Engineer: The target is a DUF503 domain-containing protein from Proteinivorax, possibly just one domain of it: MRVLYLEMDFKIYQCESLKVKRNISNSLAEKLRNKFNVSVAQKHFPNQKNKFMLGICSVSINLQQLDKLRQRIVNYIDNSEHEIEVDAIHHEIL

The starting binder is a nanobody, numbered sequentially along its chain: EVQLVESGGGLVQAGGSLRLSCVASGIDNFKGNVAWYRQPPGNERDWVATIGRRITDYADSVKGRFTVSRDNAKNTLYLQMNSLEPEDTATYYCWDFDRDIWGQGTLVTVSS

Analyst: Every structure and binding outcome here is a computed prediction, not a measurement.

Engineer: Would N33M, in CDR1, hurt the binder's grip on the target?

Analyst: No, it is predicted to improve it greatly. Asn33 touches only the target's Asn75, with a backbone hydrogen bond. Methionine gives up that bond but lies against Gln71, Val74 and Asn75, and a longer, nonpolar side chain probably covers this helix better. The binder's Tyr37 also gains a hydrogen bond to Gln71, though its Arg54 loses a salt bridge to Asp78. This variant becomes the template for subsequent swaps.

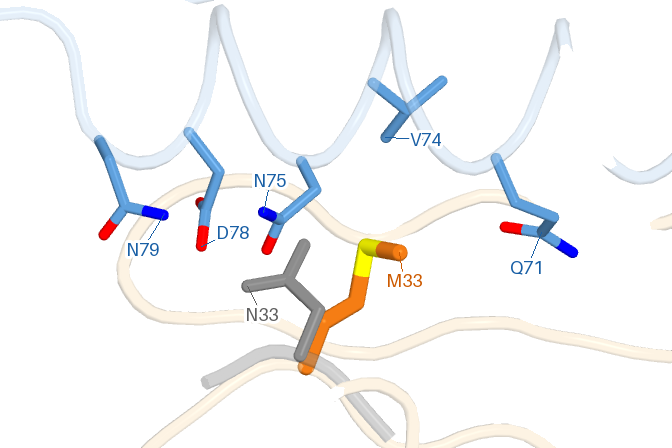
N33M beside target residues Gln71, Val74 and Asn75, with the old side chain gray, the new one orange and the target's residues blue. Throughout, dashed lines are the polar contacts of just the one model drawn; the text goes by what most predictions agree on, which may be fewer bonds.

Engineer: Is the variant combining G52H and D57W, both in CDR2, worth pursuing?

Analyst: No, it is predicted to bind far worse. In the template, Gly52 grazes the target's Asp78 and Asp57 rests on Ile89. The variant has no reliably modelled position on the target. Crowding by the larger rings is plausible, but neither swap can be blamed individually.

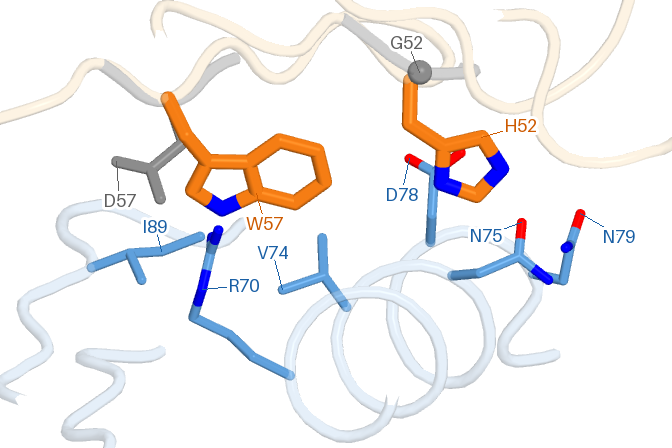
G52H and D57W laid onto the template's pose, near target residues Val74, Asp78 and Ile89.

Engineer: True or false: I55W, also in CDR2, would outperform the template.

Analyst: False, it is expected to underperform badly. Ile55 nestles against the target's Val74, Ile77, Asp78 and Val86, and its backbone hydrogen-bonds to Asp78. With tryptophan, no dependable binding arrangement emerges. This largely hydrophobic spot may be too tight for a broad, rigid ring system.

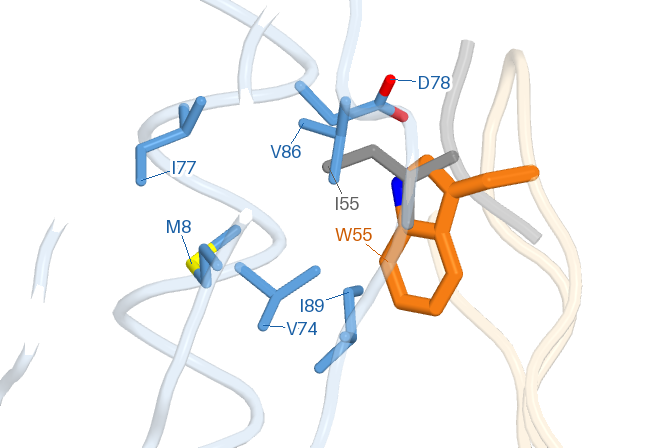
I55W with target residues Val74, Ile77, Asp78 and Val86.

Engineer: Would G52A weaken the binder's hold?

Analyst: No, the prediction is that it strengthens it. Where glycine only brushes the target's Asp78, alanine packs against it, so the added methyl group seems to fill a small gap. Nearby, the binder's Arg54 stops packing on Asp78 but regains a hydrogen bond to the backbone of Ile77. Ala52 joins Met33 in the template.

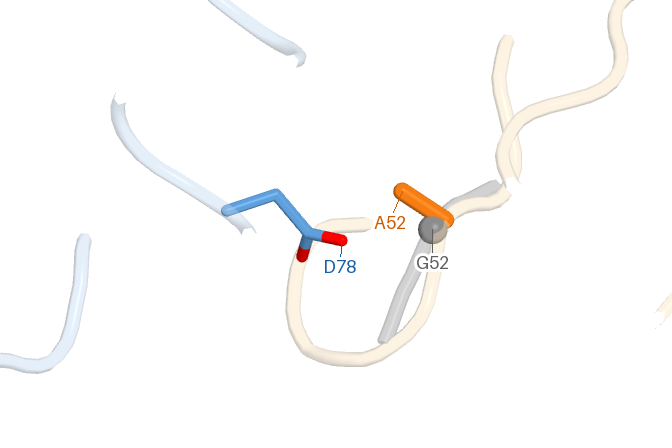
G52A next to the target's Asp78.

Engineer: Is M33L together with F97L, in CDR3, worth pursuing for binding?

Analyst: Yes, the pair is predicted to bind better. Leu33 keeps methionine's contacts with the target's Gln71, Val74 and Asn75 and adds a backbone hydrogen bond to Asn75. Leu97 covers Gln71, Arg72 and Asn75, as phenylalanine does. The binder's Trp95 regains contact with Lys68, while its Ile55 loses Ile77. The leucines may fit the helix more neatly, but the credit can't be divided between them. The template now carries Leu33, Ala52 and Leu97.

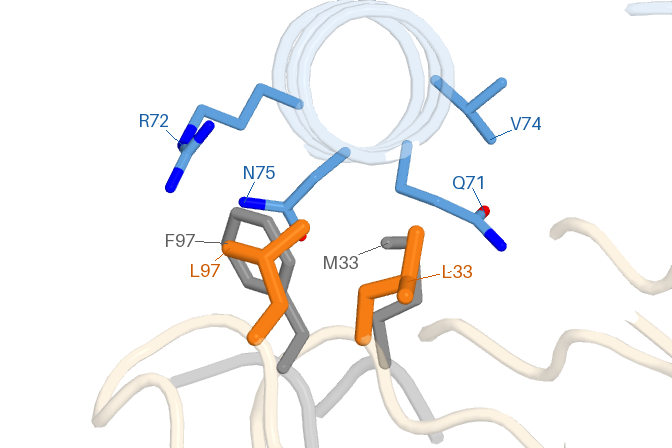
M33L and F97L with target residues Gln71, Arg72, Val74 and Asn75.

Engineer: True or false: the CDR2 swap R54K would beat the template.

Analyst: False, the two are expected to roughly tie. Arg54 hydrogen-bonds to the target's backbone at Ile77, Asp78 and Ile84. Lysine drops those bonds but still packs on Asp78 and holds it through its own backbone. A long, positive side chain appears to be enough here, near the end of the target's helix. The template keeps arginine.

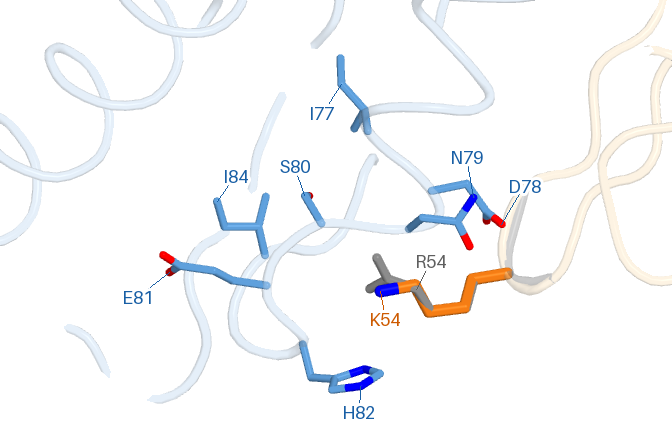
R54K with target residues Ile77, Asp78 and Ile84.

Engineer: Would I55K hurt the grip?

Analyst: Yes, predicted binding falls sharply. Ile55 sits against the target's Val74, Asp78 and Val86, whereas the lysine variant can't be placed with any confidence. Asp78 might seem to invite a positive partner, but burying a charge beside the valines probably costs more than it returns.

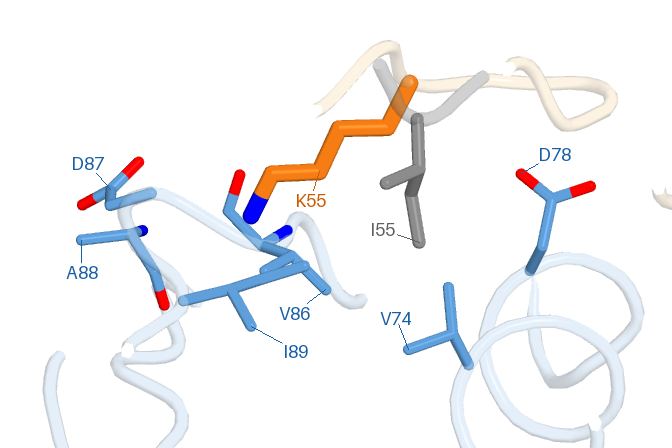
I55K laid onto the template's pose, near target residues Val74, Asp78 and Val86.

Engineer: Is W95S, in CDR3, a variant to pursue?

Analyst: No, it is modelled as binding much worse. Trp95 lies across the target's Lys68 and Gln71, where its flat ring can cover their carbon chains. Serine makes no lasting contact. The loss seems to spread, as the binder's Leu33 leaves Val74 and its Leu97 leaves Arg72. New polar contacts, from Arg54 to the target's Asp78 and from Asp57 to its His91, don't compensate.

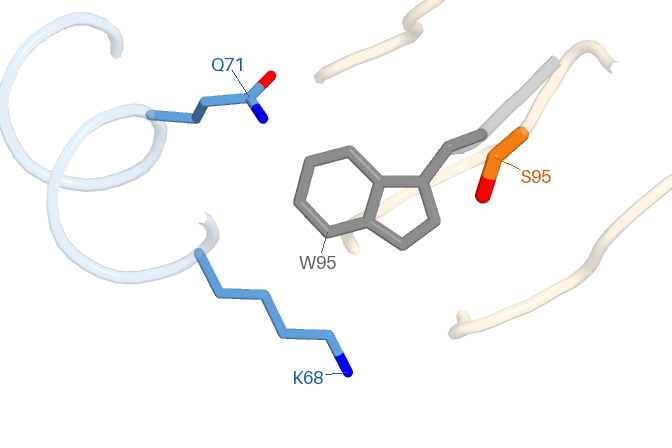
W95S with target residues Lys68 and Gln71.

Engineer: True or false: I55H combined with D57W would outperform the template.

Analyst: False, it is predicted to fall far short. His55 touches and hydrogen-bonds to the target's Asp78, but abandons isoleucine's contacts with Val74 and Val86. Trp57 keeps aspartate's contact with Ile89 and extends to Val74 and Asp78, while the binder's Leu33 loses Val74 and its bond to Asn75. The tryptophan may be disturbing a good fit, or the histidine may leave the valines poorly covered. This variant can't separate the two.

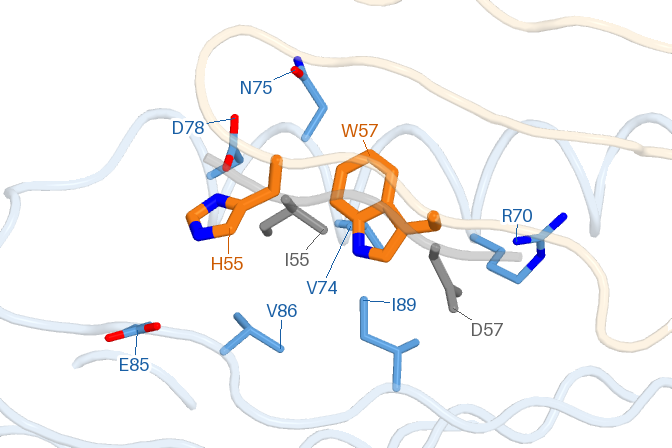
I55H and D57W with target residues Val74, Asp78, Val86 and Ile89.

Engineer: Would K31D, in CDR1, loosen the binder's hold?

Analyst: No, predicted binding holds about steady. Neither lysine nor aspartate makes a persistent contact with the target, which probably explains why reversing the charge matters so little. The binder's Leu33 loses its backbone bond to Asn75 at no evident cost. The template is unchanged.

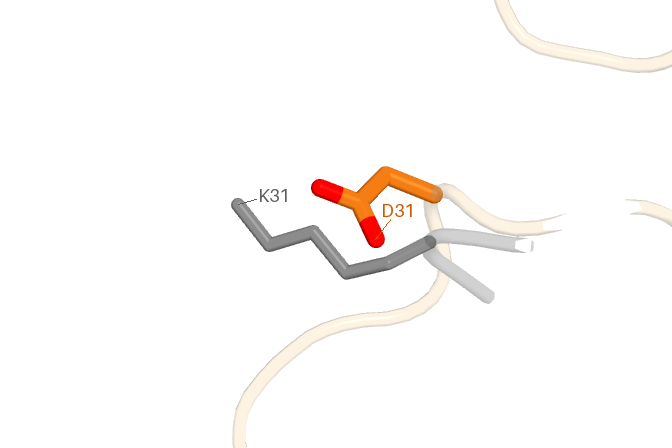
K31D, with no target residue close enough to be drawn.

Engineer: Is T56I, in CDR2, worth pursuing?

Analyst: Not for binding, which is predicted to stay about the same. Although the binder's residues on either side touch the target, neither threonine nor isoleucine does so consistently. The extra hydrophobic surface apparently has nothing to lean on, and Thr56 stays.

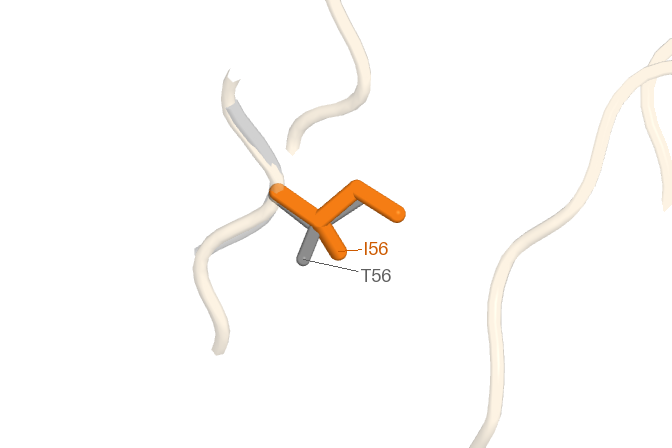
T56I, with no target residue near enough to be shown.

Engineer: True or false: T50V, in CDR2, would do better than the template.

Analyst: False, it is expected to bind worse. Thr50 hydrogen-bonds to the target's Gln71, which valine only skims. The two side chains are nearly the same shape, with a methyl replacing the hydroxyl, so the missing bond is the likely cause.

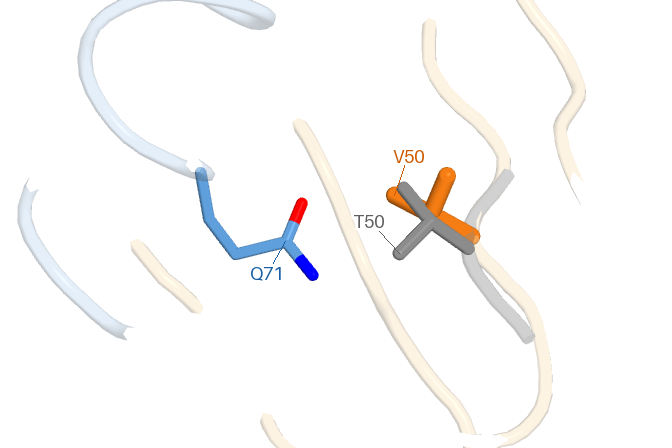
T50V beside the target's Gln71.

Engineer: Would R54S hurt the binder's grip?

Analyst: Yes, it is predicted to weaken it severely. Serine hydrogen-bonds to the target's Asp78, but lacks arginine's packing there and its bonds to the target's backbone. The binder's Ala52 also loses its contact with Asp78, and Ile55 its backbone bond, and a new salt bridge from Arg53 doesn't make up for it. Since lysine also forgoes arginine's side-chain bonds and is tolerated, length, positive charge or both are probably what serine is missing.

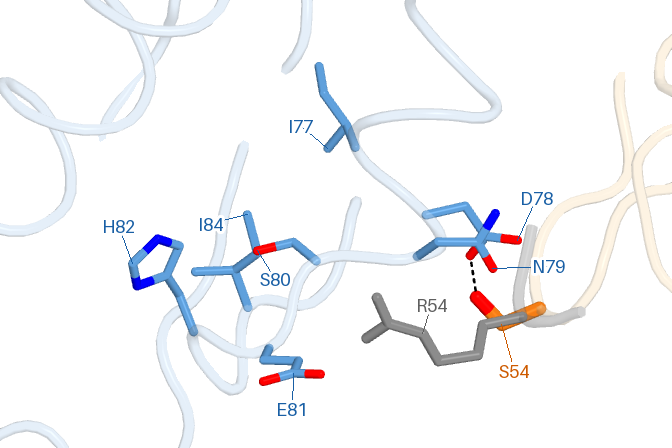
R54S with target residues Ile77, Asp78 and Ile84.

Engineer: Is L97G worth pursuing for binding?

Analyst: No, its computed binding is far worse. Leu97 covers the target's Gln71, Arg72 and Asn75, and glycine, with no side chain, has no stable contact. The binder's Leu33 picks up Arg72 but loses Val74, and its Ala52 comes off Asp78. Leu97 thus seems both to cover the helix and to keep the other loops seated.

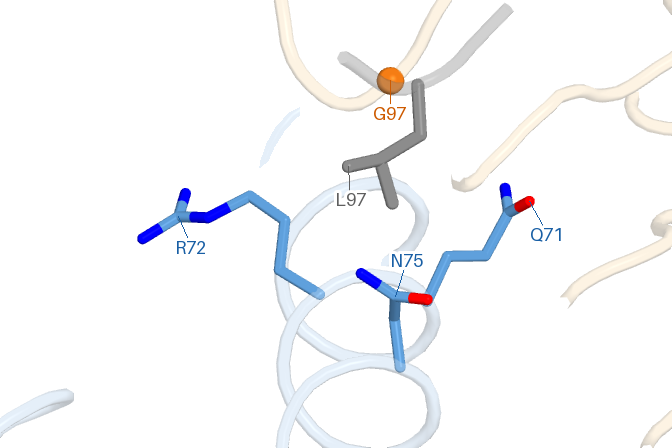
L97G with target residues Gln71, Arg72 and Asn75.

Engineer: True or false: R53K plus R54K, side by side in CDR2, would outperform the template.

Analyst: False, the prediction is a near tie. Lys53 keeps arginine's backbone bond to the target's Asp78 and adds a hydrogen bond to Asn79. Lys54 still packs on and bonds to Asp78, but no longer reaches Ile77 or Ile84. Both swaps preserve a long, positive side chain, consistent with the result for R54K alone. The template retains both arginines.

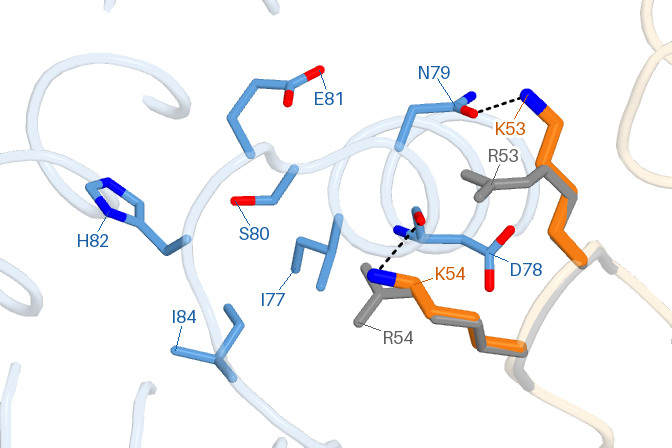
R53K and R54K with target residues Ile77, Asp78, Asn79 and Ile84.

Engineer: Would L97I weaken the hold on the target?

Analyst: Yes, and the predicted loss is large. Of leucine's partners on the target, isoleucine keeps Gln71 but loses Arg72 and Asn75, and a new hydrogen bond from the binder's Asp98 to Asn75 doesn't rescue it. Isoleucine branches right next to the backbone, while leucine and phenylalanine branch one carbon farther out, which may be what lets them span this patch.

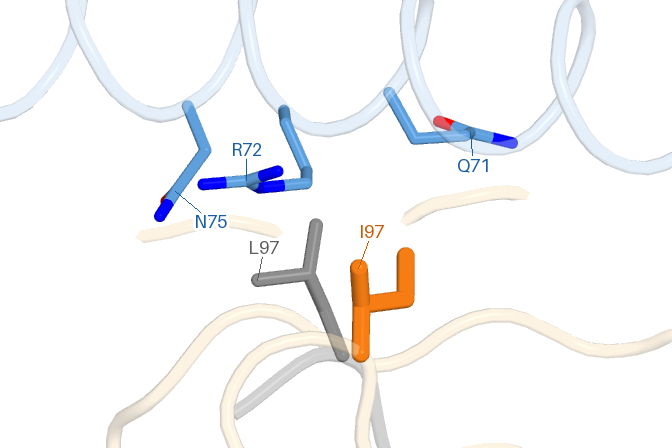
L97I with target residues Gln71, Arg72 and Asn75.

Engineer: Is A52K worth taking further?

Analyst: No, it is expected to bind much worse. Alanine rests on the target's Asp78, but lysine reaches instead to Val74 and Asn75 and hydrogen-bonds to Gln71. Meanwhile, the binder's Leu33 loses Val74 and its bond to Asn75, and Tyr37 loses its bond to Gln71. Lysine appears to intrude on surface those residues already use, which fits a site with room for a methyl and little more.

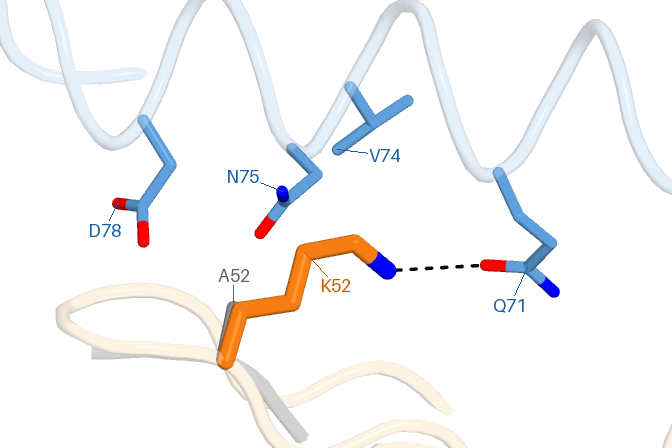
A52K with target residues Gln71, Val74, Asn75 and Asp78.

Engineer: True or false: L33I would outperform the template.

Analyst: False, it is predicted to underperform by a wide margin. Isoleucine touches the target's Gln71, Val74 and Asn75 just as leucine does, losing only the backbone bond to Asn75. That hardly explains the drop, since K31D sheds the same bond harmlessly and Met33 does well without it. Branching next to the backbone may strain the fit, but that is conjecture.

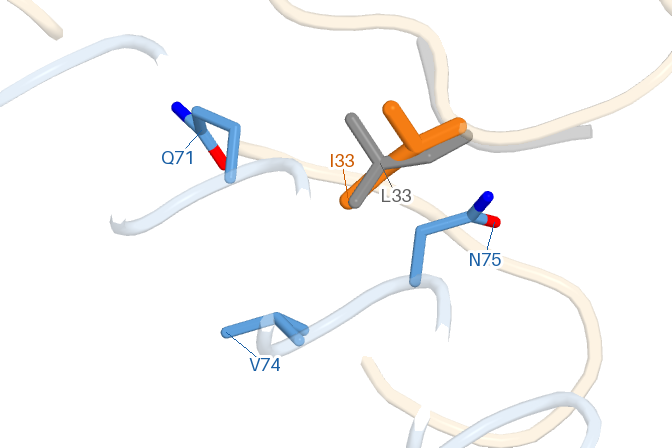
L33I with target residues Gln71, Val74 and Asn75.

Engineer: Which design comes out best overall?

Analyst: The template carrying N33L, G52A and F97L, which has a confidently modelled interface and is predicted to bind far better than the start: EVQLVESGGGLVQAGGSLRLSCVASGIDNFKGLVAWYRQPPGNERDWVATIARRITDYADSVKGRFTVSRDNAKNTLYLQMNSLEPEDTATYYCWDLDRDIWGQGTLVTVSS

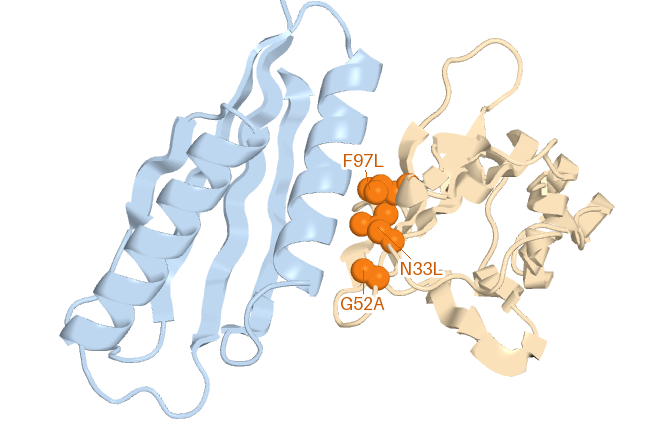
The final complex, with the target pale blue, the binder pale orange and the side chains that differ from the start as orange spheres.

Engineer: What does this target want from a binder?

Analyst: The predictions favor close, nonpolar cover along its helix from Lys68 to Asp78. On the binder, that means leucine at 33, where methionine also serves, leucine at 97 and a broad tryptophan at 95. Isoleucine suits position 55, against the target's Val74 and Val86, and a small alanine suits 52, against Asp78.

They also favor a hydroxyl at binder position 50 for the target's Gln71, and a long, positive side chain at 54 beside Asp78, with lysine about as good as arginine at both 53 and 54. The binder's Tyr37, Trp47 and Asp100 contact the target's Asp67, Arg70 and Lys68 respectively, though no variant tests them. Positions 31 and 56 seem to matter little.

The predictions argue against isoleucine at 33 or 97, lysine at 52 or 55, tryptophan at 55, and cutting 54, 95 or 97 down to a tiny residue. Tryptophan at 57 is suspect too, but appears only alongside other swaps. Throughout, the modelled fit of a side chain appears to count for more than simply adding contacts.